Interviewer: How can an antibody grip a surface that mixes acidic side chains with exposed aromatic rings and loop backbone? Our target is 6-carboxy-5,6,7,8-tetrahydropterin synthase from Verrucomicrobiota.

Target: MFTVTKEFRFEAAHALPHLPEGHKCRRLHGHSYKFRVEVDGELDERGFVIDYAEISAEVNPIVDYLDHKNLNDLFDFHTSAENLAKWIFDELSKTLAVSRIVLFETANTSVIYPAR

Starting Fv, numbered sequentially along each chain: VH: EVQLQESGPSLVKPSQTLSLTCSVTGDSVTEDPWSWIRKFPGNKLEYMGYIYFRGYQSYHPSLKSRISITRDTSKNQYYLQLNSVTTEDTATYYCARRPNRYWGQGTSVTVSS VL: DIVLTQSPATLSVTPGDSVSLSCRASQSDLIVFHWYQQKSHESPRLLIKYDFMLASGIPSRFSGSGSGTDFTLSINSVETEDFGMYFCQQSYLRSTTFGGGTKLEIK

Structure prediction before any mutation:
Amino acid sequence: MFTVTKEFRFEAAHALPHLPEGHKCRRLHGHSYKFRVEVDGELDERGFVIDYAEISAEVNPIVDYLDHKNLNDLFDFHTSAENLAKWIFDELSKTLAVSRIVLFETANTSVIYPAR
Amino acid sequence: EVQLQESGPSLVKPSQTLSLTCSVTGDSVTEDPWSWIRKFPGNKLEYMGYIYFRGYQSYHPSLKSRISITRDTSKNQYYLQLNSVTTEDTATYYCARRPNRYWGQGTSVTVSS
Amino acid sequence: DIVLTQSPATLSVTPGDSVSLSCRASQSDLIVFHWYQQKSHESPRLLIKYDFMLASGIPSRFSGSGSGTDFTLSINSVETEDFGMYFCQQSYLRSTTFGGGTKLEIK
């Protein structure tokens, strides 16, 4: 069993207006998002779990959709890191056997979906 | 300014397929989720589904077996196909951009023998 | 499925009155509420998005409030142009449902 990973980035803004007054995330703000796609599996006859190019082909349209956008214009759910990670996982699962998404809003904070 | 306009038949017989077109101006059907919503005679709204930037669809579970939403990017249009209609499908049908700031005018469809 | 219950079904008021329209969800947590107005022979118009955010071009007499499963649309000093149907909508990821509507009518 191996895990293949690839990381992707996008820039986006959003607000979380359901948060209490005074919370800074209630106002419009931006993040430099990073997420890691993880695929668990055994080697195929080529010696790969999955080719990195296959991952990129499916992920790049999602990155293009999110990049340089206001996420509140794209979605009608609260755009917490948890909800974004789940959305990315669910979208990729339509075409990839993705095992986990790890989404970073900052260099040192992240969400893993699904949980290990 | 984004504008959406529904077109299609106003009367469909039971067991036939309902086919509607949404024509979009002021935006591209490739950029956002594009939805179909219907309003039944009792003023109940039902979110039927959408097609979005990747060309994939998401459908209301109760409709999944007989609904299809597709698009034609060269005409900047997207479509609803609802198979095997019954009188319970009589409604006003709307196309709408997601997140829903822009709605079409609606088209009234009656399913009757 | 999440069920949205709007109340009252009909509300008869005189222009100048202030009113509150209720929307209650059958389940709690992570629900985003949107509010729409639909006048006779018109398409729905977004009033409030993301629980409390006034949509572009909507007068400040409209506001959203609430928490958890209970949300309210308030109209301060109803104007004659405000009569019509009001729908709440919830979203959680891919789940989207509408409430049954409240009719706001002139007394």
């Amino acid at each position: 069993m191996f895990t293949v990973t690839k990381e992707f980035r996008f820039e986006a803004a959003h607000a979380l207006p359901h948060l209490p007054e005074g919370h800074k995330c209630r106002r419009l703000h931006g993040h430099s998002y990073k997420f890691r796609v993880e695929v668990d599996g055994e080697l195929d006859e080529r010696g790969f779990v999955i080719d990195y190019a296959e991952i990129s082909a499916e992920v790049n349209p999602i990155v293009d959709y999110l990049d340089h956008k206001n996420l509140n214009d794209l979605f009608d759910f609260h755009t917490s890191a948890e909800n974004l990670a789940k959305w990315i996982f669910d979208e990729l699962s339509k075409t990839l056997a993705v095992s986990r998404i790890v989404l970073f809003e900052t260099a040192n904070t992240s969400v893993i979906y699904p949980a290990r | 300014e984004v504008q959406l306009q529904e077109s299609g038949p106003s009367l469909v017989k039971p067991s036939q397929t309902l086919s509607l077109t949404c024509s979009v101006t002021g935006d591209s059907v490739t950029e956002d989720p594009w939805s179909w919503i219907r309003k039944f005679p009792g003023n109940k709204l039902e979110y039927m589904g959408y097609i979005y930037f990747r060309g994939y669809q998401s459908y209301h579970p109760s409709l999944k077996s007989r609904i299809s939403i597709t698009r034609d990017t060269s005409k900047n249009q997207y479509y609803l196909q609802l198979n095997s209609v019954t009188t319970e499908d009589t409604a006003t049908y709307y196309c709408a951009r997601r997140p829903n700031r822009y709605w079409g005018q609606g088209t009234s469809v009656t399913v009757s023998s | 499925d999440i069920v949205l219950t709007q109340s009252p079904a009909t509300l008869s008021v005189t222009p100048g009155d202030s009113v509150s329209l209720s929307c209650r969800a059958s389940q709690s947590d992570l629900i985003v509420f949107h509010w729409y107005q639909q006048k006779s022979h018109e398409s729905p118009r977004l009033l409030i998005k993301y629980d409390f955010m006034l949509a572009s071009g909507i007068p400040s007499r409209f506001s959203g409030s609430g928490s958890g499963t209970d949300f309210t649309l308030s109209i301060n000093s109803v104007e004659t142009e405000d009569f019509g149907m009001y729908f709440c909508q919830q979203s959680y990821l891919r789940s989207t449902t509408f409430g049954g509507g409240t009719k706001l009518e002139i007394k």

Designer: Every structure and binding change here is computed, and none is confirmed by measurement.

Interviewer: The first step combines heavy-chain R98->H with light-chain D51->S and L93->V. On the target, R98 salt-bridges D76, D51 hydrogen-bonds H78, and L93 touches F77, N83 and K86. Tell me if this compromises predicted binding.

Designer: Yes, it does. No reliable pose emerges, but the shorter side chains may fall short of their partners.

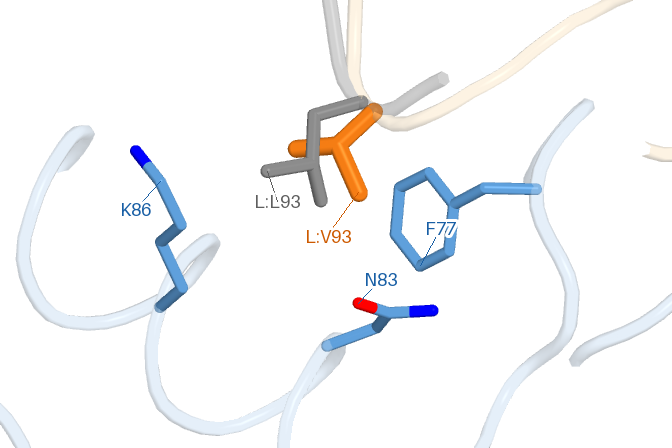
Light-chain L93->V near target F77, N83 and K86, with the old side chain gray, the new orange and the target blue. In every panel, a dashed line is a polar contact in that particular model; the text goes by what most predictions agree on, which may be fewer bonds.

Interviewer: Next come light-chain Y50->R and Q89->H. Y50 lies against target P17, N72, F77 and H78 and hydrogen-bonds loop backbone; Q89 grazes D76. Do they hurt predicted binding?

Designer: Yes, they hurt. The pose is uncertain, though arginine may replace that broad ring poorly.

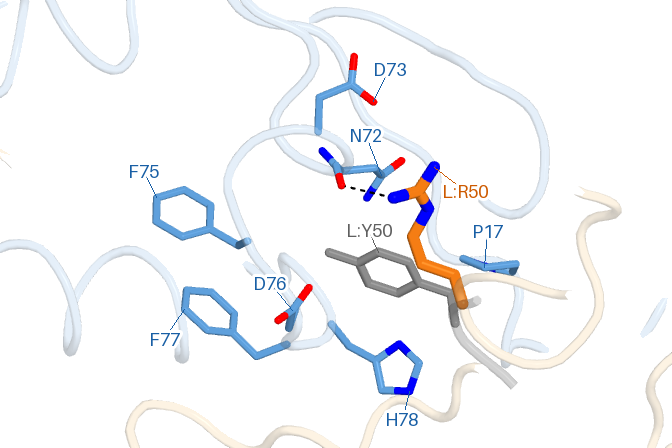
Light-chain Y50->R near target P17, N72, F77 and H78.

Interviewer: Consider heavy-chain F53->L and R54->D with light-chain H34->K. F53 covers target P61, I62, Y65 and W87, R54 salt-bridges E58 and E91, and H34 hydrogen-bonds D76's backbone. Improvement or regression?

Designer: A predicted regression, without a dependable pose. Aspartate facing glutamates is a plausible cause.

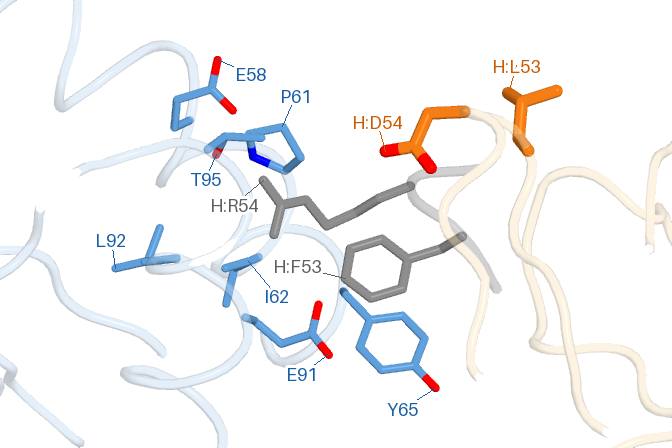
Heavy-chain R54->D and F53->L, overlaid on the earlier pose, near target E58, P61, Y65 and E91.

Interviewer: Take heavy-chain F53->H and R98->K with light-chain H34->N, at that same hydrophobic patch and target D76. Is binding preserved, improved or reduced?

Designer: Reduced, in the prediction. The placement is again unclear; polar histidine may suit the patch less than phenylalanine. The starting Fv remains the working design.

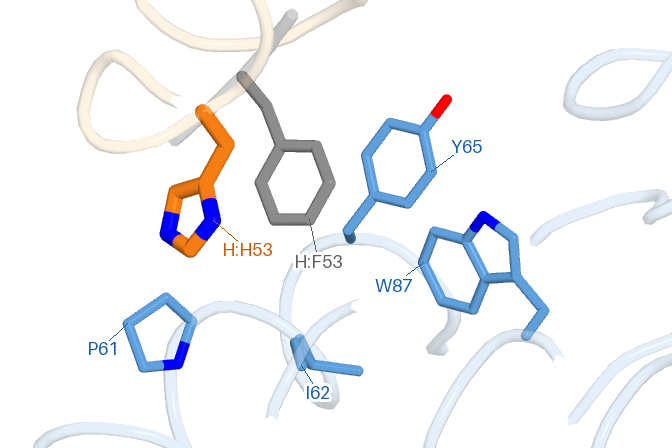
Heavy-chain F53->H near target P61, I62, Y65 and W87.

Interviewer: Now light-chain V32->A and F52->V. V32 touches target D76, F77 and H78, and F52 touches P17 and H18. Tell me if they compromise binding.

Designer: They don't; predicted binding strengthens greatly, and both enter the working design. A32 keeps F77 and H78, V52 keeps P17, and light-chain L30 reaches H78. Less bulk may let the target loop settle better, though neither mutation earns credit alone.

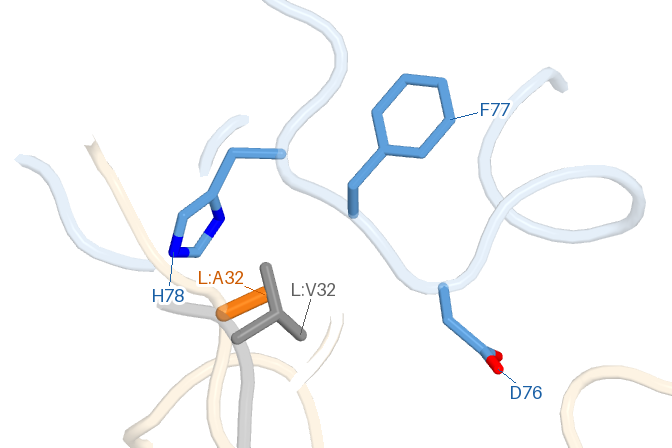
Light-chain V32->A near target D76, F77 and H78.

Interviewer: Do heavy-chain R54->K and light-chain S91->Y hurt? R54 now meets target E58 and P61; S91 touches D76 and hydrogen-bonds F77's backbone.

Designer: Yes, predicted binding falls sharply. Lysine keeps arginine's contacts, while tyrosine loses the backbone bond, so I suspect position 91 needs a small hydroxyl-bearing residue.

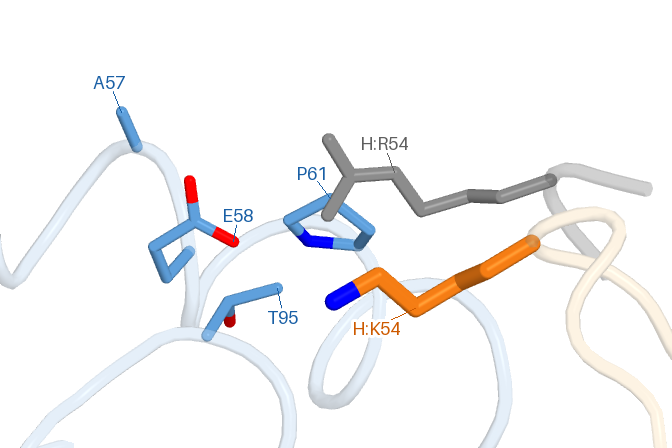
Heavy-chain R54->K near target E58 and P61.

Interviewer: Next, light-chain Y50->S and D51->T. Y50 spans target P17, N72, D76 and H78, bonding to N72 and F75 backbone; D51 hydrogen-bonds H78. Improvement or regression?

Designer: A large predicted regression. S50 retains only P17 and T51 merely brushes H78, so the hold on these loops probably loosens.

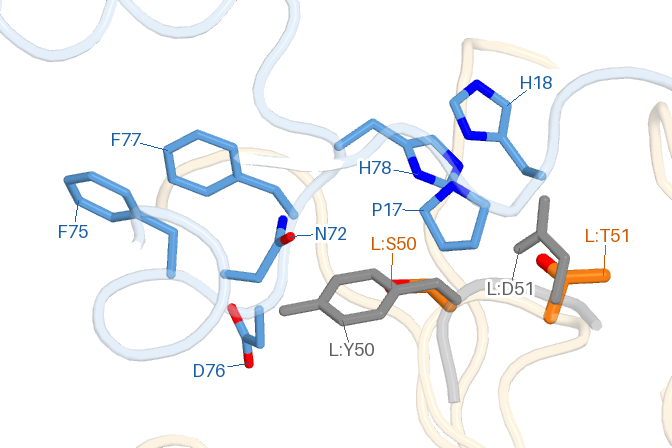
Light-chain Y50->S and D51->T near target P17, N72, F75 and H78.

Interviewer: Heavy-chain Y56->G comes with light-chain S91->P. Y56 skims target E91 and T95; S91 bonds to F77's backbone. Is binding preserved, improved or reduced?

Designer: Greatly reduced, as modelled. Glycine makes no lasting contact, and proline touches only D76. Again, the missing serine hydroxyl may matter.

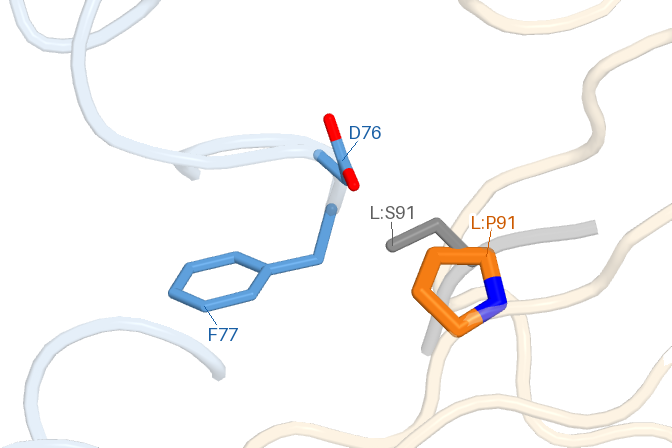
Light-chain S91->P near target D76 and F77.

Interviewer: Then heavy-chain R54->D with light-chain V52->L and R94->T. R54 pairs with target E58, V52 touches P17, and R94 grazes D90 and K94. Tell me if binding is compromised.

Designer: Yes, severely in the prediction. L52 hardly reaches P17, and T94 disengages. D54 sits near E91, and heavy-chain Y52 loses its hydrogen bonds to E91 and K94, suggesting that repulsion disturbs the neighborhood.

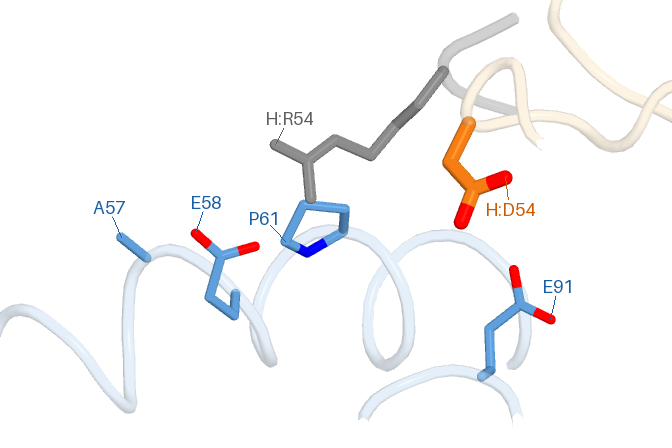
Heavy-chain R54->D near target E58, P61 and E91.

Interviewer: What about heavy-chain S58->Y and P99->T with light-chain L30->D? S58 has no stable partner, P99 touches target D73, and L30 touches H78. Do they hurt?

Designer: No, they help predicted binding, and all join the working design. Y58 stays unengaged and T99 keeps D73. D30 hydrogen-bonds N83, and light-chain S91 gains a bond to D76. Better polar pairing may explain it, but the contributions aren't separable.

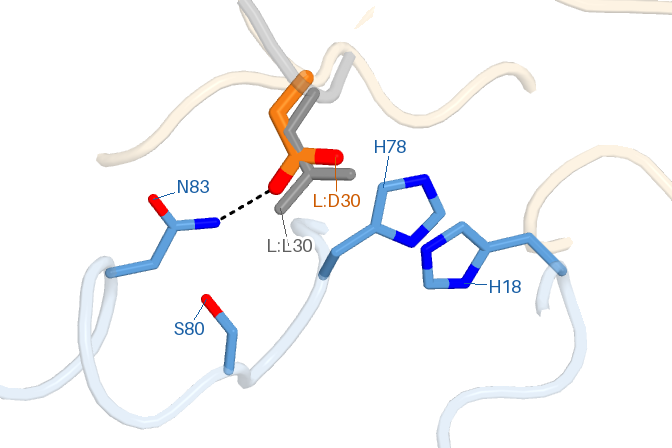
Light-chain L30->D near target H78, S80 and N83.

Interviewer: Now heavy-chain Y56->W and light-chain A32->E. Y56 rests against target K94, A32 against F77 and H78. Improvement or regression?

Designer: A large predicted regression, with no trustworthy pose. Glutamate might crowd the loop and repel D76, although tryptophan could also be responsible.

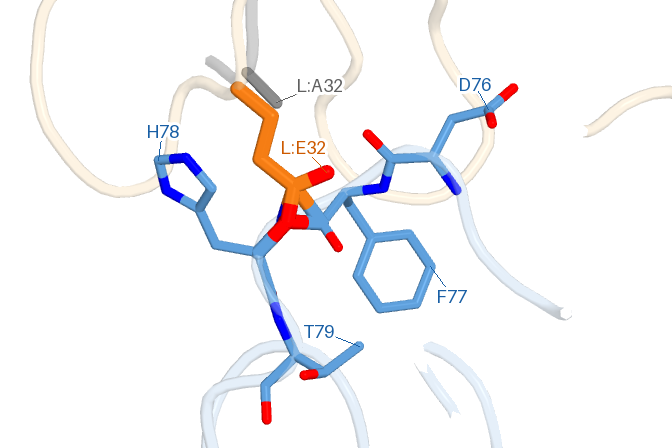
Light-chain A32->E near target D76, F77 and H78.

Interviewer: Take light-chain D51->Y and L93->Y. D51 touches target H18 and bonds to H78; L93 meets F77, N83 and K86. Is binding preserved, improved or reduced?

Designer: Predicted binding is reduced. Yet Y51 adds P17, and Y93 adds hydrogen bonds to D90 and the K86 and W87 backbone. Light-chain S91 loses its F77 backbone bond, but the contacts don't clearly explain the decline.

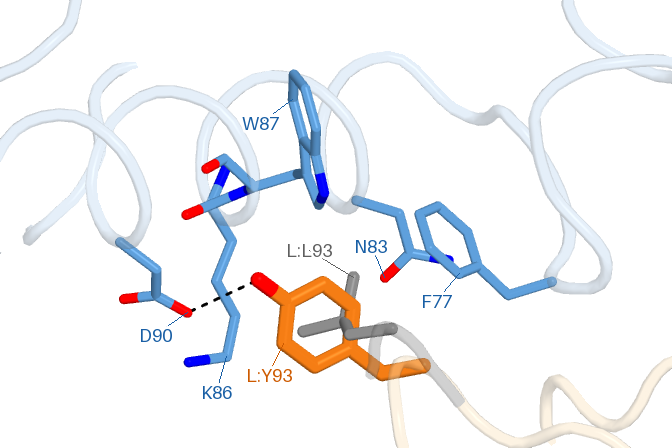
Light-chain L93->Y near target F77, K86, W87 and D90.

Interviewer: Heavy-chain R54->H and Y56->L accompany light-chain L93->D. R54 pairs with target E58, Y56 touches K94, and L93 covers F77, N83 and K86. Tell me if this compromises binding.

Designer: Yes, heavily, as computed. H54 loses the salt bridge and L56 leaves K94. D93 pairs with K86 but abandons F77 and approaches D90, so its new attraction probably comes at a cost.

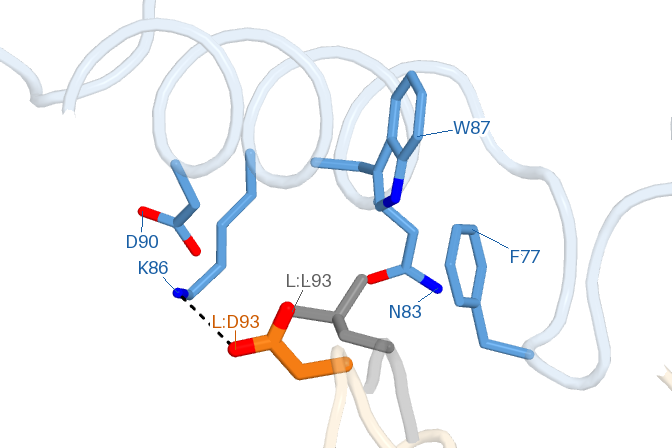
Light-chain L93->D near target F77, K86 and D90.

Interviewer: Do heavy-chain P33->T and light-chain A32->S hurt? P33 brushes target Y65 and L74; A32 meets F77 and H78.

Designer: Yes, predicted binding drops steeply, although T33 hydrogen-bonds Y65 and S32 bonds to D76's backbone. Light-chain D51 loses H18 and H78, so the new bonds may displace more useful contacts.

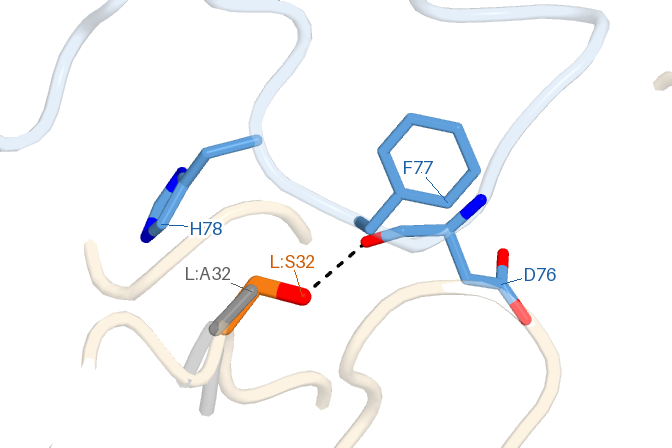
Light-chain A32->S near target D76, F77 and H78.

Interviewer: Next are heavy-chain Y52->L and light-chain A32->G. Y52 hydrogen-bonds target E91 and K94, while A32's methyl meets F77 and H78. Improvement or regression?

Designer: A large predicted regression. Leucine cannot make those bonds, and glycine loses F77. Position 32 may need a methyl without much more.

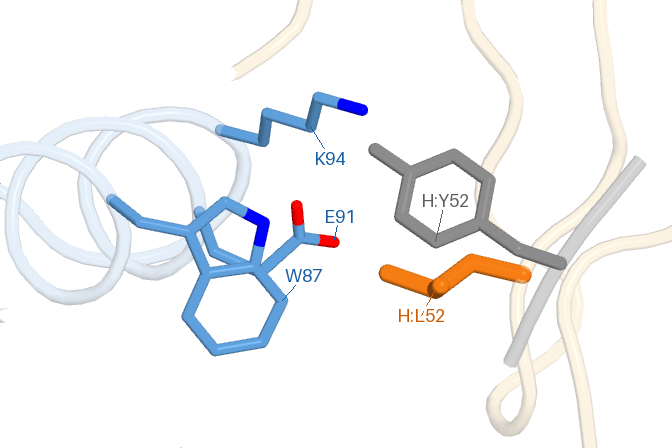
Heavy-chain Y52->L near target W87, E91 and K94.

Interviewer: Consider heavy-chain P33->I and light-chain S91->L. P33 skims target Y65 and L74; S91 bonds to D76 and F77's backbone. Is binding preserved, improved or reduced?

Designer: Much reduced in the prediction. I33 rests against Y65, but L91 loses serine's bonds, and heavy-chain R98 loses its D76 salt bridge. That polar network probably tolerates hydrophobic bulk poorly.

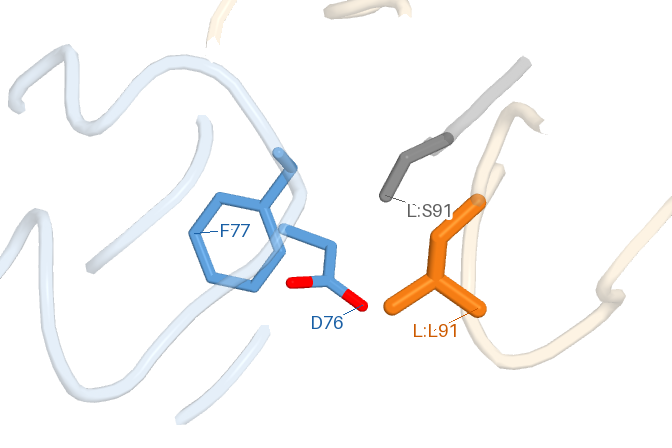
Light-chain S91->L near target D76 and F77.

Interviewer: Now heavy-chain Y52->E with light-chain Y50->K and Y92->D. Y52 bonds to target E91 and K94, Y50 spans P17, N72, D76 and H78, and Y92 grazes F77, N83 and K86. Tell me if binding is compromised.

Designer: Yes, the predicted loss is large. E52 faces E91, and D92 only brushes F77. K50 keeps tyrosine's backbone bonds but loses P17 and H78. Repulsion and lost ring contact may both contribute.

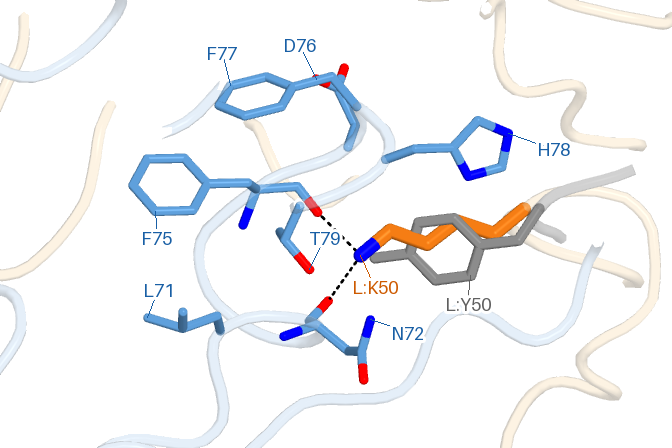
Light-chain Y50->K near target N72, F75, D76 and H78.

Interviewer: Which design is best overall?

Designer: The working design, carrying heavy-chain S58->Y and P99->T and light-chain L30->D, V32->A and F52->V. Its modelled interface is confident, and it is predicted to bind far better than the start.

Final sequences: VH: EVQLQESGPSLVKPSQTLSLTCSVTGDSVTEDPWSWIRKFPGNKLEYMGYIYFRGYQYYHPSLKSRISITRDTSKNQYYLQLNSVTTEDTATYYCARRTNRYWGQGTSVTVSS VL: DIVLTQSPATLSVTPGDSVSLSCRASQSDDIAFHWYQQKSHESPRLLIKYDVMLASGIPSRFSGSGSGTDFTLSINSVETEDFGMYFCQQSYLRSTTFGGGTKLEIK

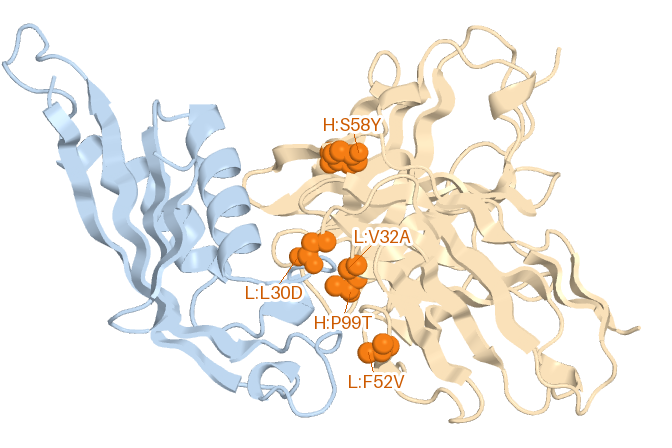
The final complex, target pale blue and binder pale orange, with side chains that differ from the start as orange spheres.

Interviewer: What does this target want from a binder?

Designer: Mutations came in groups, so individual preferences are inferences. Around the target's D76 to H78 loop, the predictions favor light-chain alanine at 32, serine at 91, histidine at 34, tyrosine at 50 and hydrophobic leucine at 93. They also favor light-chain aspartates at 30 and 51 for N83 and H78, and heavy-chain arginine at 98 for D76.

Along the target's helices, they favor heavy-chain phenylalanine at 53 on the hydrophobic patch, arginine at 54 for E58, and tyrosines at 52 and 56 by E91 and K94. They argue against acids facing E58, D90 or E91, bulk at light-chain 32 or 91, and new contacts that disrupt the bonds around D76 and F77.